The target was a DUF2283 domain-containing protein from Metabacillus.

Target sequence: MKAKLSYDSEADMGYIYLNANKEISIDLTEELEVNAFISIDIDKKKTIEGIELSADEAAGLRDLLYKGETYTKTDHPYLKTGHGFSLRISEKAVKSRYRVSGVTFCFAEDEYKGFIGIDLDIPEELS

Starting nanobody, numbered sequentially along the chain: QLQLQESGPGLVKPSETLSLTCTVSGGSSVADHSEWGWIRQPPGKGLEWIGDILGLSSADYNPSLENRVTISVDTSKNQFSLKLSSVTAADTAVYYCARWRVGSRRAGDFDVRGQGTLVTVSS

A model of the two together, with the target as the first chain:
Amino acid sequence: MKAKLSYDSEADMGYIYLNANKEISIDLTEELEVNAFISIDIDKKKTIEGIELSADEAAGLRDLLYKGETYTKTDHPYLKTGHGFSLRISEKAVKSRYRVSGVTFCFAEDEYKGFIGIDLDIPEELS
Amino acid sequence: QLQLQESGPGLVKPSETLSLTCTVSGGSSVADHSEWGWIRQPPGKGLEWIGDILGLSSADYNPSLENRVTISVDTSKNQFSLKLSSVTAADTAVYYCARWRVGSRRAGDFDVRGQGTLVTVSS
Repeated sequence: MKAKLSYDSEADMGYIYLNANKEISIDLTEELEVNAFISIDIDKKKTIEGIELSADEAAGLRDLLYKGETYTKTDHPYLKTGHGFSLRISEKAVKSRYRVSGVTFCFAEDEYKGFIGIDLDIPEELS
Repeated sequence: QLQLQESGPGLVKPSETLSLTCTVSGGSSVADHSEWGWIRQPPGKGLEWIGDILGLSSADYNPSLENRVTISVDTSKNQFSLKLSSVTAADTAVYYCARWRVGSRRAGDFDVRGQGTLVTVSS
């Protein structure tokens, strides 16, 4: 499953689209409590529709746009059904995880530093 | 300066295919890592996102239109196009081509848009 990723060098911002539909209404945008360089676009049902990466957390996306990236199947007990999809923008091992609204943010360092990807629960309409 | 210009017939018969082309000029390439695409505004209504392409990847479409719409890119002419099949009077609208920057989540959040072209579906 191909990921939809973008990087804007003028704004120094990367973006991971969890939903590409521009008819989706975003209710609010919030920084993650644990990492101010990561923001989430949330609809009224508290579903994360997109992830904004700024500064050092965006740097990994620039190289991926030229190489292509895909979600891979993954199995972990912390996922809603134990099954889901993983996206990685680095080969580094996961050392910390932060989970919100069906998305697990994965980091290469303790204390939620060095963003390296996400793990997604399988959406209910597909399960 | 980046400029977008729509071209194509302004009158289309019901059941036929609406076909528009957007010509991109002013230094930007349709193969860059921007979202290039189409929106429309029916008379007296708000903007509706039709679809877009991020660089040369596959297109994303409005689910309400996805069975009838194709967006394609011609890098040699620096153009992208819209085909909307099986049109009805409900498809009468002003059609715009547009570019969106990273993280744009709404049809109206484009940073550059063409002047628009009215397409009338006449019975």

All structures here were computed, and every binding outcome is a prediction from those models rather than a measurement.

## Round 1: E35I

The swap E35I, in CDR1, was predicted to be severely damaging. The binder's Glu35 had formed salt bridges with target Lys4 and Lys22 and a hydrogen bond to Tyr17. Isoleucine can make neither kind of bond, which probably explains why the variant could not be placed reliably.

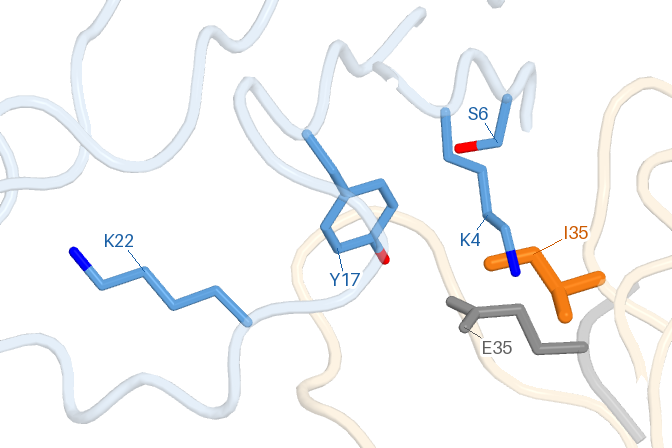
E35I near target Lys4, Ser6, Tyr17 and Lys22, with the old side chain gray, the new one orange and target residues blue. Each close-up shows one of several predicted models, with close polar atoms joined by dashes; the text counts only contacts that most of the models share.

## Round 2: E35W

At the same position, E35W was far inferior to the parent sequence by the score. No dependable complex emerged. Tryptophan offers a broad packing surface, but that apparently could not replace a negative charge beside the target's lysines.

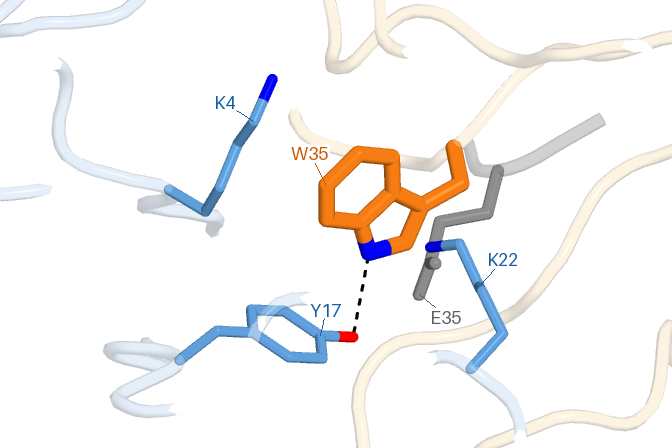
E35W with target Lys4, Tyr17 and Lys22.

## Round 3: V102Y

In CDR3, V102Y was predicted to be tolerated, and the parent sequence stayed as it was. Valine had rested against target Ser6, Tyr7, Asp8, Met13 and Tyr15, all on strands, whereas tyrosine packed only against Asp8. The contacts do not explain why that loss cost so little.

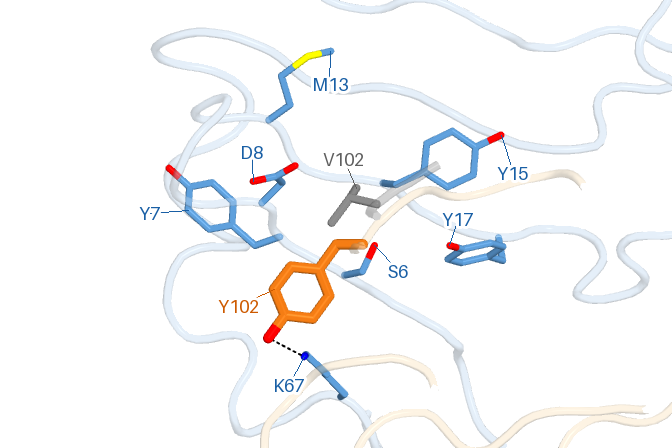
V102Y among target Ser6, Tyr7, Asp8, Met13, Tyr15, Tyr17 and Lys67.

## Round 4: W100E

W100E, also in CDR3, was predicted to be highly damaging. The binder's Trp100 had lain against target Lys22, and the variant had no credible docking arrangement. Although an acid might seem a natural partner for lysine, this position probably needed the ring to cover the lysine's hydrocarbon stem.

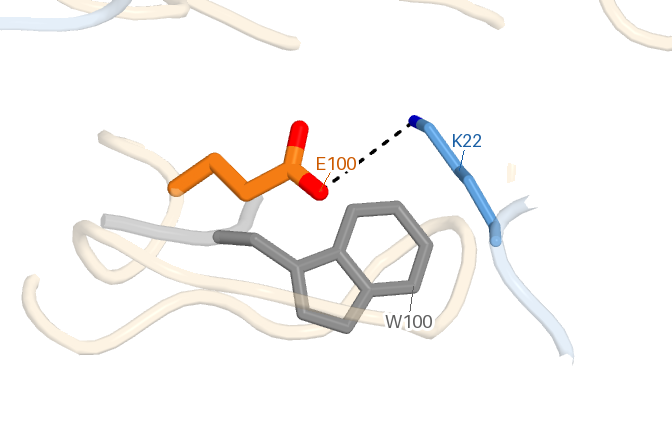
W100E beside target Lys22.

## Round 5: S104G

The CDR3 swap S104G was superior by the score and entered the parent sequence. Serine and glycine both only grazed target Tyr17 and Lys22, so the contact changes lay elsewhere. Binder His33 gained a hydrogen bond to the backbone of target Leu65, and binder Glu35 and Arg105 gained packing against target Lys4 and Glu49, respectively. Binder Arg101 lost its salt bridge to target Glu10, and binder Val102 left target Tyr15. Glycine's backbone freedom may have let the loop settle more comfortably.

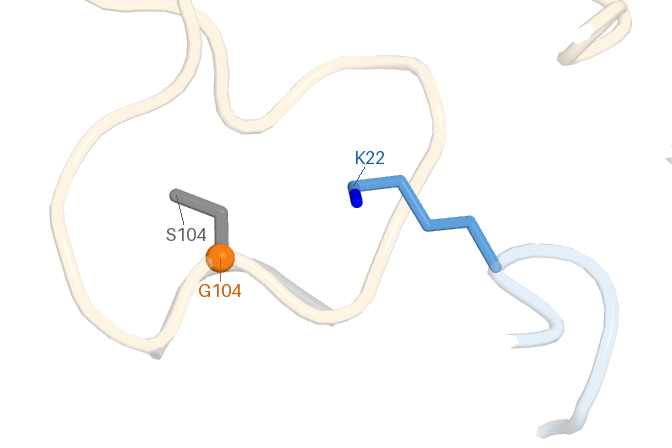
S104G beside target Lys22.

## Round 6: V30I+H33Y

Together, the CDR1 swaps V30I+H33Y were predicted to be damaging and were dropped. Binder Val30 had made no lasting contact, while His33 had touched target Leu65 and Tyr66 and bonded to the Leu65 backbone. The larger tyrosine may have fitted poorly there, but the variant's placement was uncertain and neither swap was tested alone.

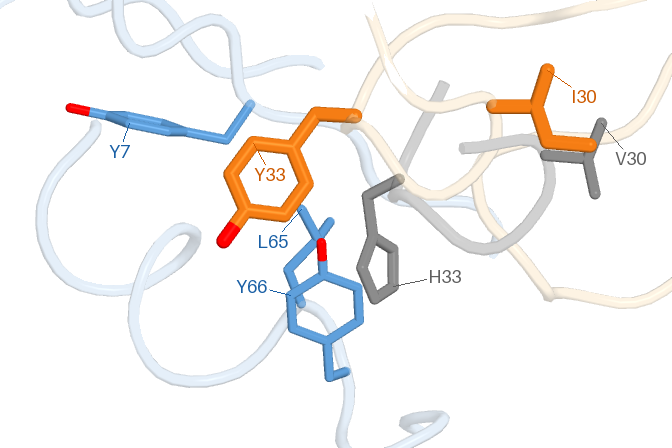
V30I+H33Y with target Tyr7, Leu65 and Tyr66.

## Round 7: R105Y

By the score, R105Y in CDR3 was inferior, so arginine stayed. Arginine had packed against target Tyr15, Ile26 and Glu49 and hydrogen-bonded to the Asn19 backbone. Tyrosine kept all of these, reached Tyr17 and Ile24, and added a bond to the Glu49 backbone, while binder Glu35 and Val102 shifted their packing. This richer set of contacts does not account for the poorer result.

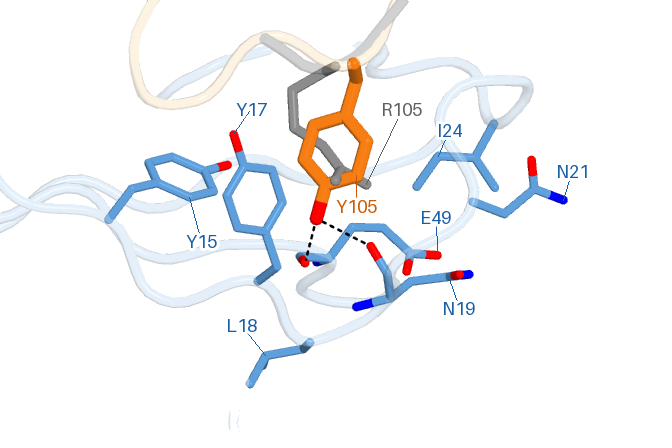
R105Y among target Tyr15, Tyr17, Leu18, Asn19, Asn21, Ile24 and Glu49.

## Round 8: E35R

Back in CDR1, E35R was predicted to be strongly damaging. It put a long, positive side chain where glutamate had paired with target Lys4 and Lys22, and no trustworthy complex resulted. As with isoleucine and tryptophan, losing the acid was the likely cause, perhaps compounded here by repulsion.

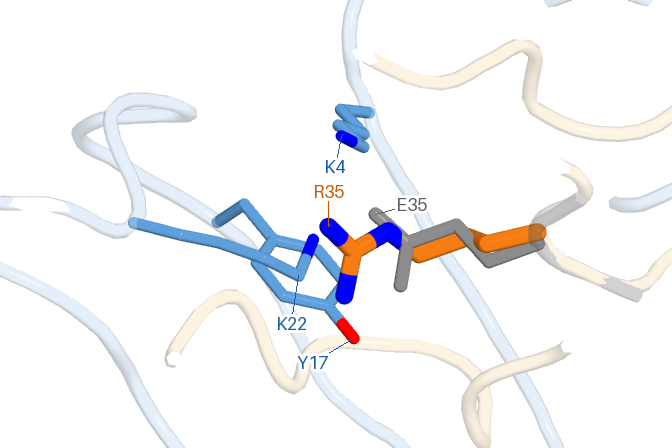
E35R laid onto the parent sequence's pose, with target Lys4, Tyr17 and Lys22.

## Round 9: R105H+R106S

The CDR3 pair R105H+R106S was predicted to be highly advantageous, and both swaps were carried forward. Histidine gave up arginine's bond to target Asn19 but kept its packing partners, added Tyr17 and Ile24, and hydrogen-bonded to Tyr15. Binder Ser106, like the arginine before it, only brushed the target.

Main-chain hydrogen bonds also appeared, joining binder His105 to target Ile24 and binder Ala107 to target Lys22. Binder Val102 traded target Tyr7 for Tyr15, and binder Asp52 lost its salt bridge to target Lys22. The smaller side chains plausibly let the two backbones approach, though this round could not divide the credit between the swaps.

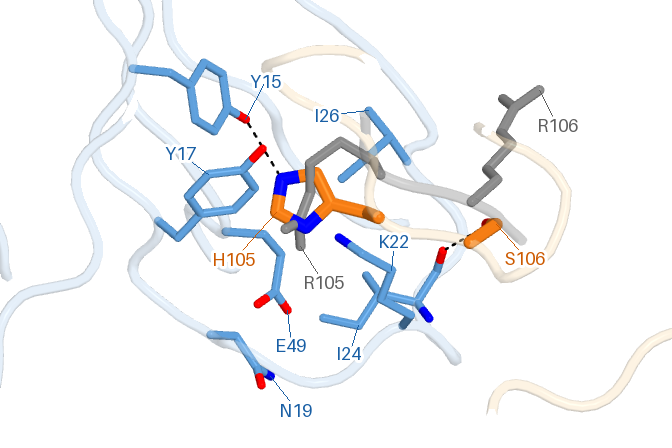
R105H+R106S with target Tyr15, Tyr17, Asn19, Lys22, Ile24, Ile26 and Glu49.

## Round 10: E35D

Shortening the CDR1 acid with E35D gave a design superior by the score, which became the parent sequence. Glutamate had bridged target Lys4 and Lys22, while aspartate paired only with Lys22. Binder Leu54 gained packing against target Tyr17, and binder His105 added a main-chain bond to target Glu23. The shorter acid may have preserved the needed charge while letting neighboring loops seat better.

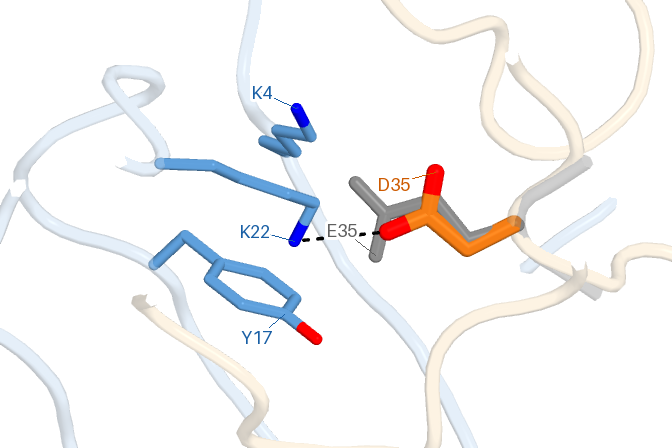
E35D with target Lys4, Tyr17 and Lys22.

## Round 11: D32T+S58G

D32T+S58G, spanning CDR1 and CDR2, was predicted to be tolerated but was not adopted. Binder position 32 had no persistent target contact with either residue. Glycine at 58 lost serine's hydrogen bonds to target Lys2, and binder Asp60 lost its salt bridge to the same lysine, suggesting that Lys2 contributed little.

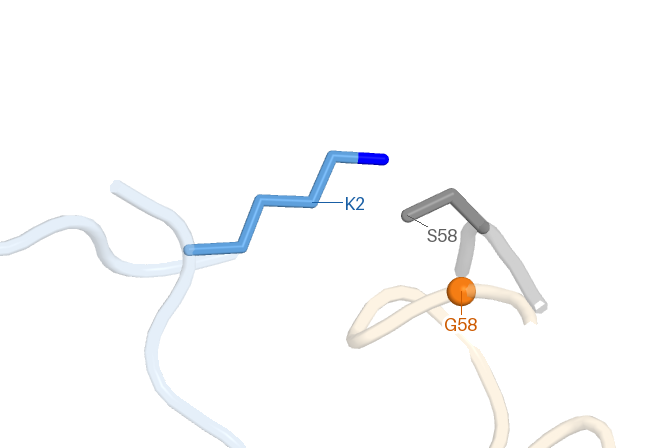
S58G beside target Lys2.

## Round 12: S58G

On its own, S58G was about level with the parent sequence by the score, and serine was retained. The hydrogen bonds to target Lys2 disappeared again, while binder Leu56 picked up target Tyr66, Lys67 and Gly68. That packing may have compensated, although the previous round had held level without it.

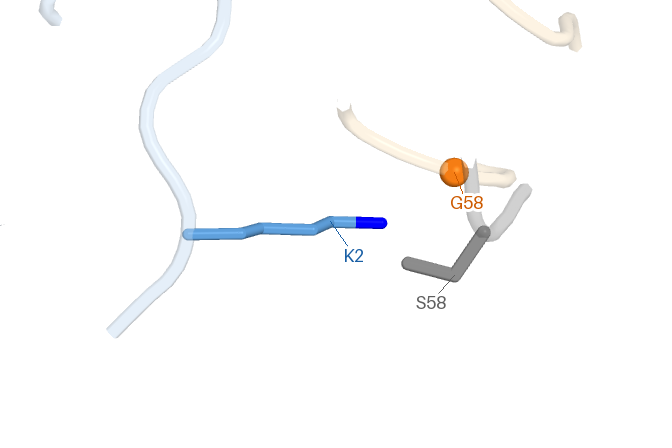
The single swap S58G with target Lys2.

## Round 13: D60E

Lengthening a CDR2 acid with D60E was predicted to be damaging. Aspartate had paired with target Lys2 and Lys4 and touched Ala20, and glutamate kept only Lys4 and Ala20. Binder Asp52 regained its salt bridge to target Lys22, but binder Ser58 lost its bonds to target Lys2, and binder His105 lost its main-chain bond to target Glu23. Since Lys2 had seemed dispensable, the cost may have come from a wider shift in fit.

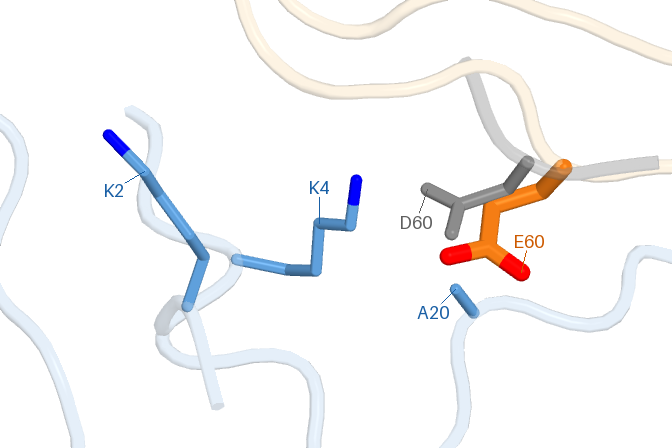
D60E with target Lys2, Lys4 and Ala20.

## Round 14: H105R

H105R, which restored the CDR3 arginine while keeping Ser106, was inferior by the score. Arginine recovered the bond to the target's Asn19 backbone but lacked histidine's hydrogen bond to Tyr15 and its main-chain bonds to Glu23 and Ile24. Binder Ser106 also lost a bond to the target's Ile24 backbone. This isolated a benefit of histidine, probably tied to that hydrogen-bond network.

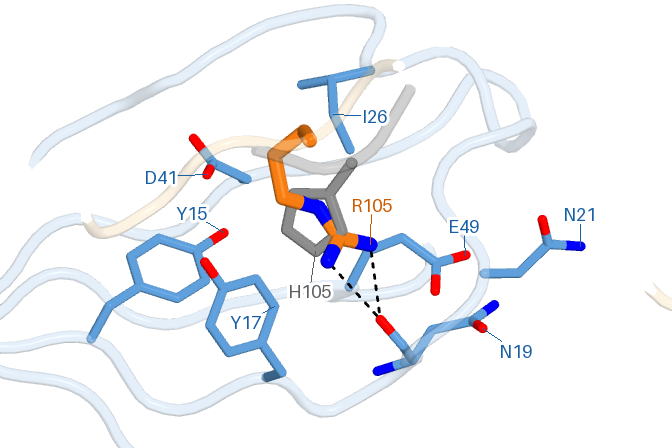
H105R among target Tyr15, Tyr17, Asn19, Asn21, Ile26, Asp41 and Glu49.

## Round 15: H105E

At the same site, H105E was predicted to be very damaging. Histidine had nestled among target Tyr15, Tyr17, Ile24, Ile26 and Glu49, and the variant found no convincing placement. A carboxylate was probably ill suited to a largely aromatic and aliphatic patch that already held an acid.

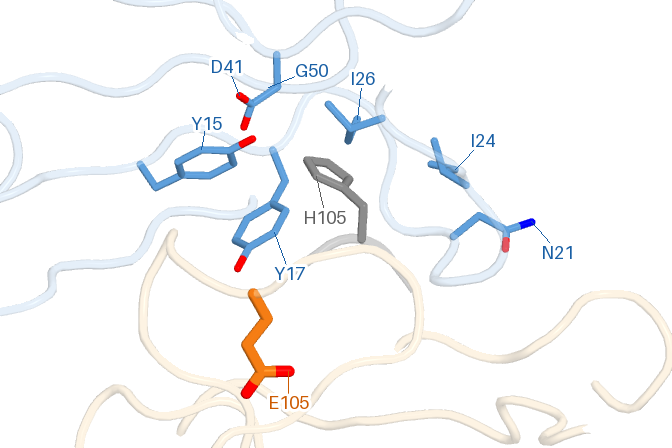
H105E laid onto the parent sequence's pose, with target Tyr15, Tyr17, Asn21, Ile24, Ile26, Asp41 and Gly50.

## Round 16: G103P

The CDR3 swap G103P was far inferior by the score. Binder Gly103 had hydrogen-bonded through its backbone to target Tyr17, and the proline variant could not be docked with confidence. Proline lacks an amide hydrogen and restricts the backbone, either of which could have disrupted this part of the loop.

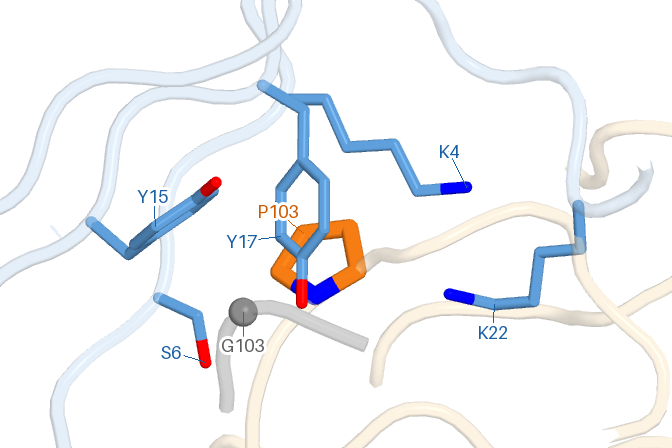
G103P laid onto the parent sequence's pose, with target Lys4, Ser6, Tyr15, Tyr17 and Lys22.

## What the predictions favor

The best design came from round 10 and carried E35D+S104G+R105H+R106S. It was far superior to the start by the score, with a confidently modeled interface.

Final sequence: QLQLQESGPGLVKPSETLSLTCTVSGGSSVADHSDWGWIRQPPGKGLEWIGDILGLSSADYNPSLENRVTISVDTSKNQFSLKLSSVTAADTAVYYCARWRVGGHSAGDFDVRGQGTLVTVSS

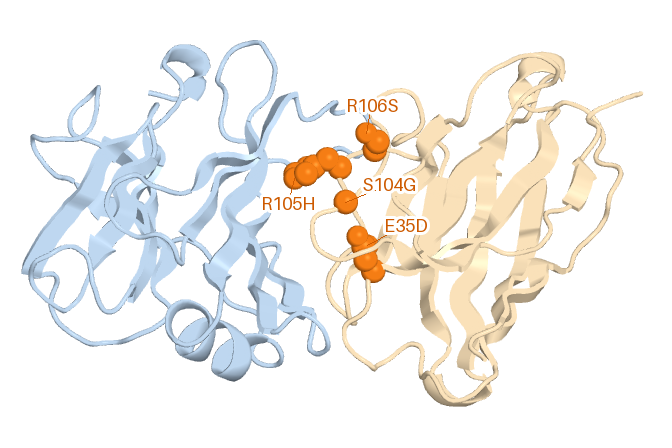
The whole final complex, with the target pale blue, the binder pale orange and side chains that differ from the start as orange spheres.

The predictions favor a binder that meets target Lys4 and Lys22 with short acids, supplied here by Asp35, Asp52 and Asp60. Aspartate outranked glutamate at both 35 and 60. They also favor aromatic cover for target Lys22 from binder Trp100, joined in the model by the untested framework residue Trp49.

In CDR3, they favor glycines at 103 and 104, whose backbones bond to target Tyr17, followed by histidine at 105 against target Tyr15, Tyr17, Ile24 and Ile26. With Ser106 alongside, this loop pairs its main chain with target Lys22 through Ile24.

The binder changes to avoid are hydrophobic or positive residues at 35, glutamate at 60, 100 or 105, proline at 103, tyrosine or arginine at 105, and the V30I+H33Y pair. Positions 32, 58 and 102 accepted the swaps tried, with no predicted gain.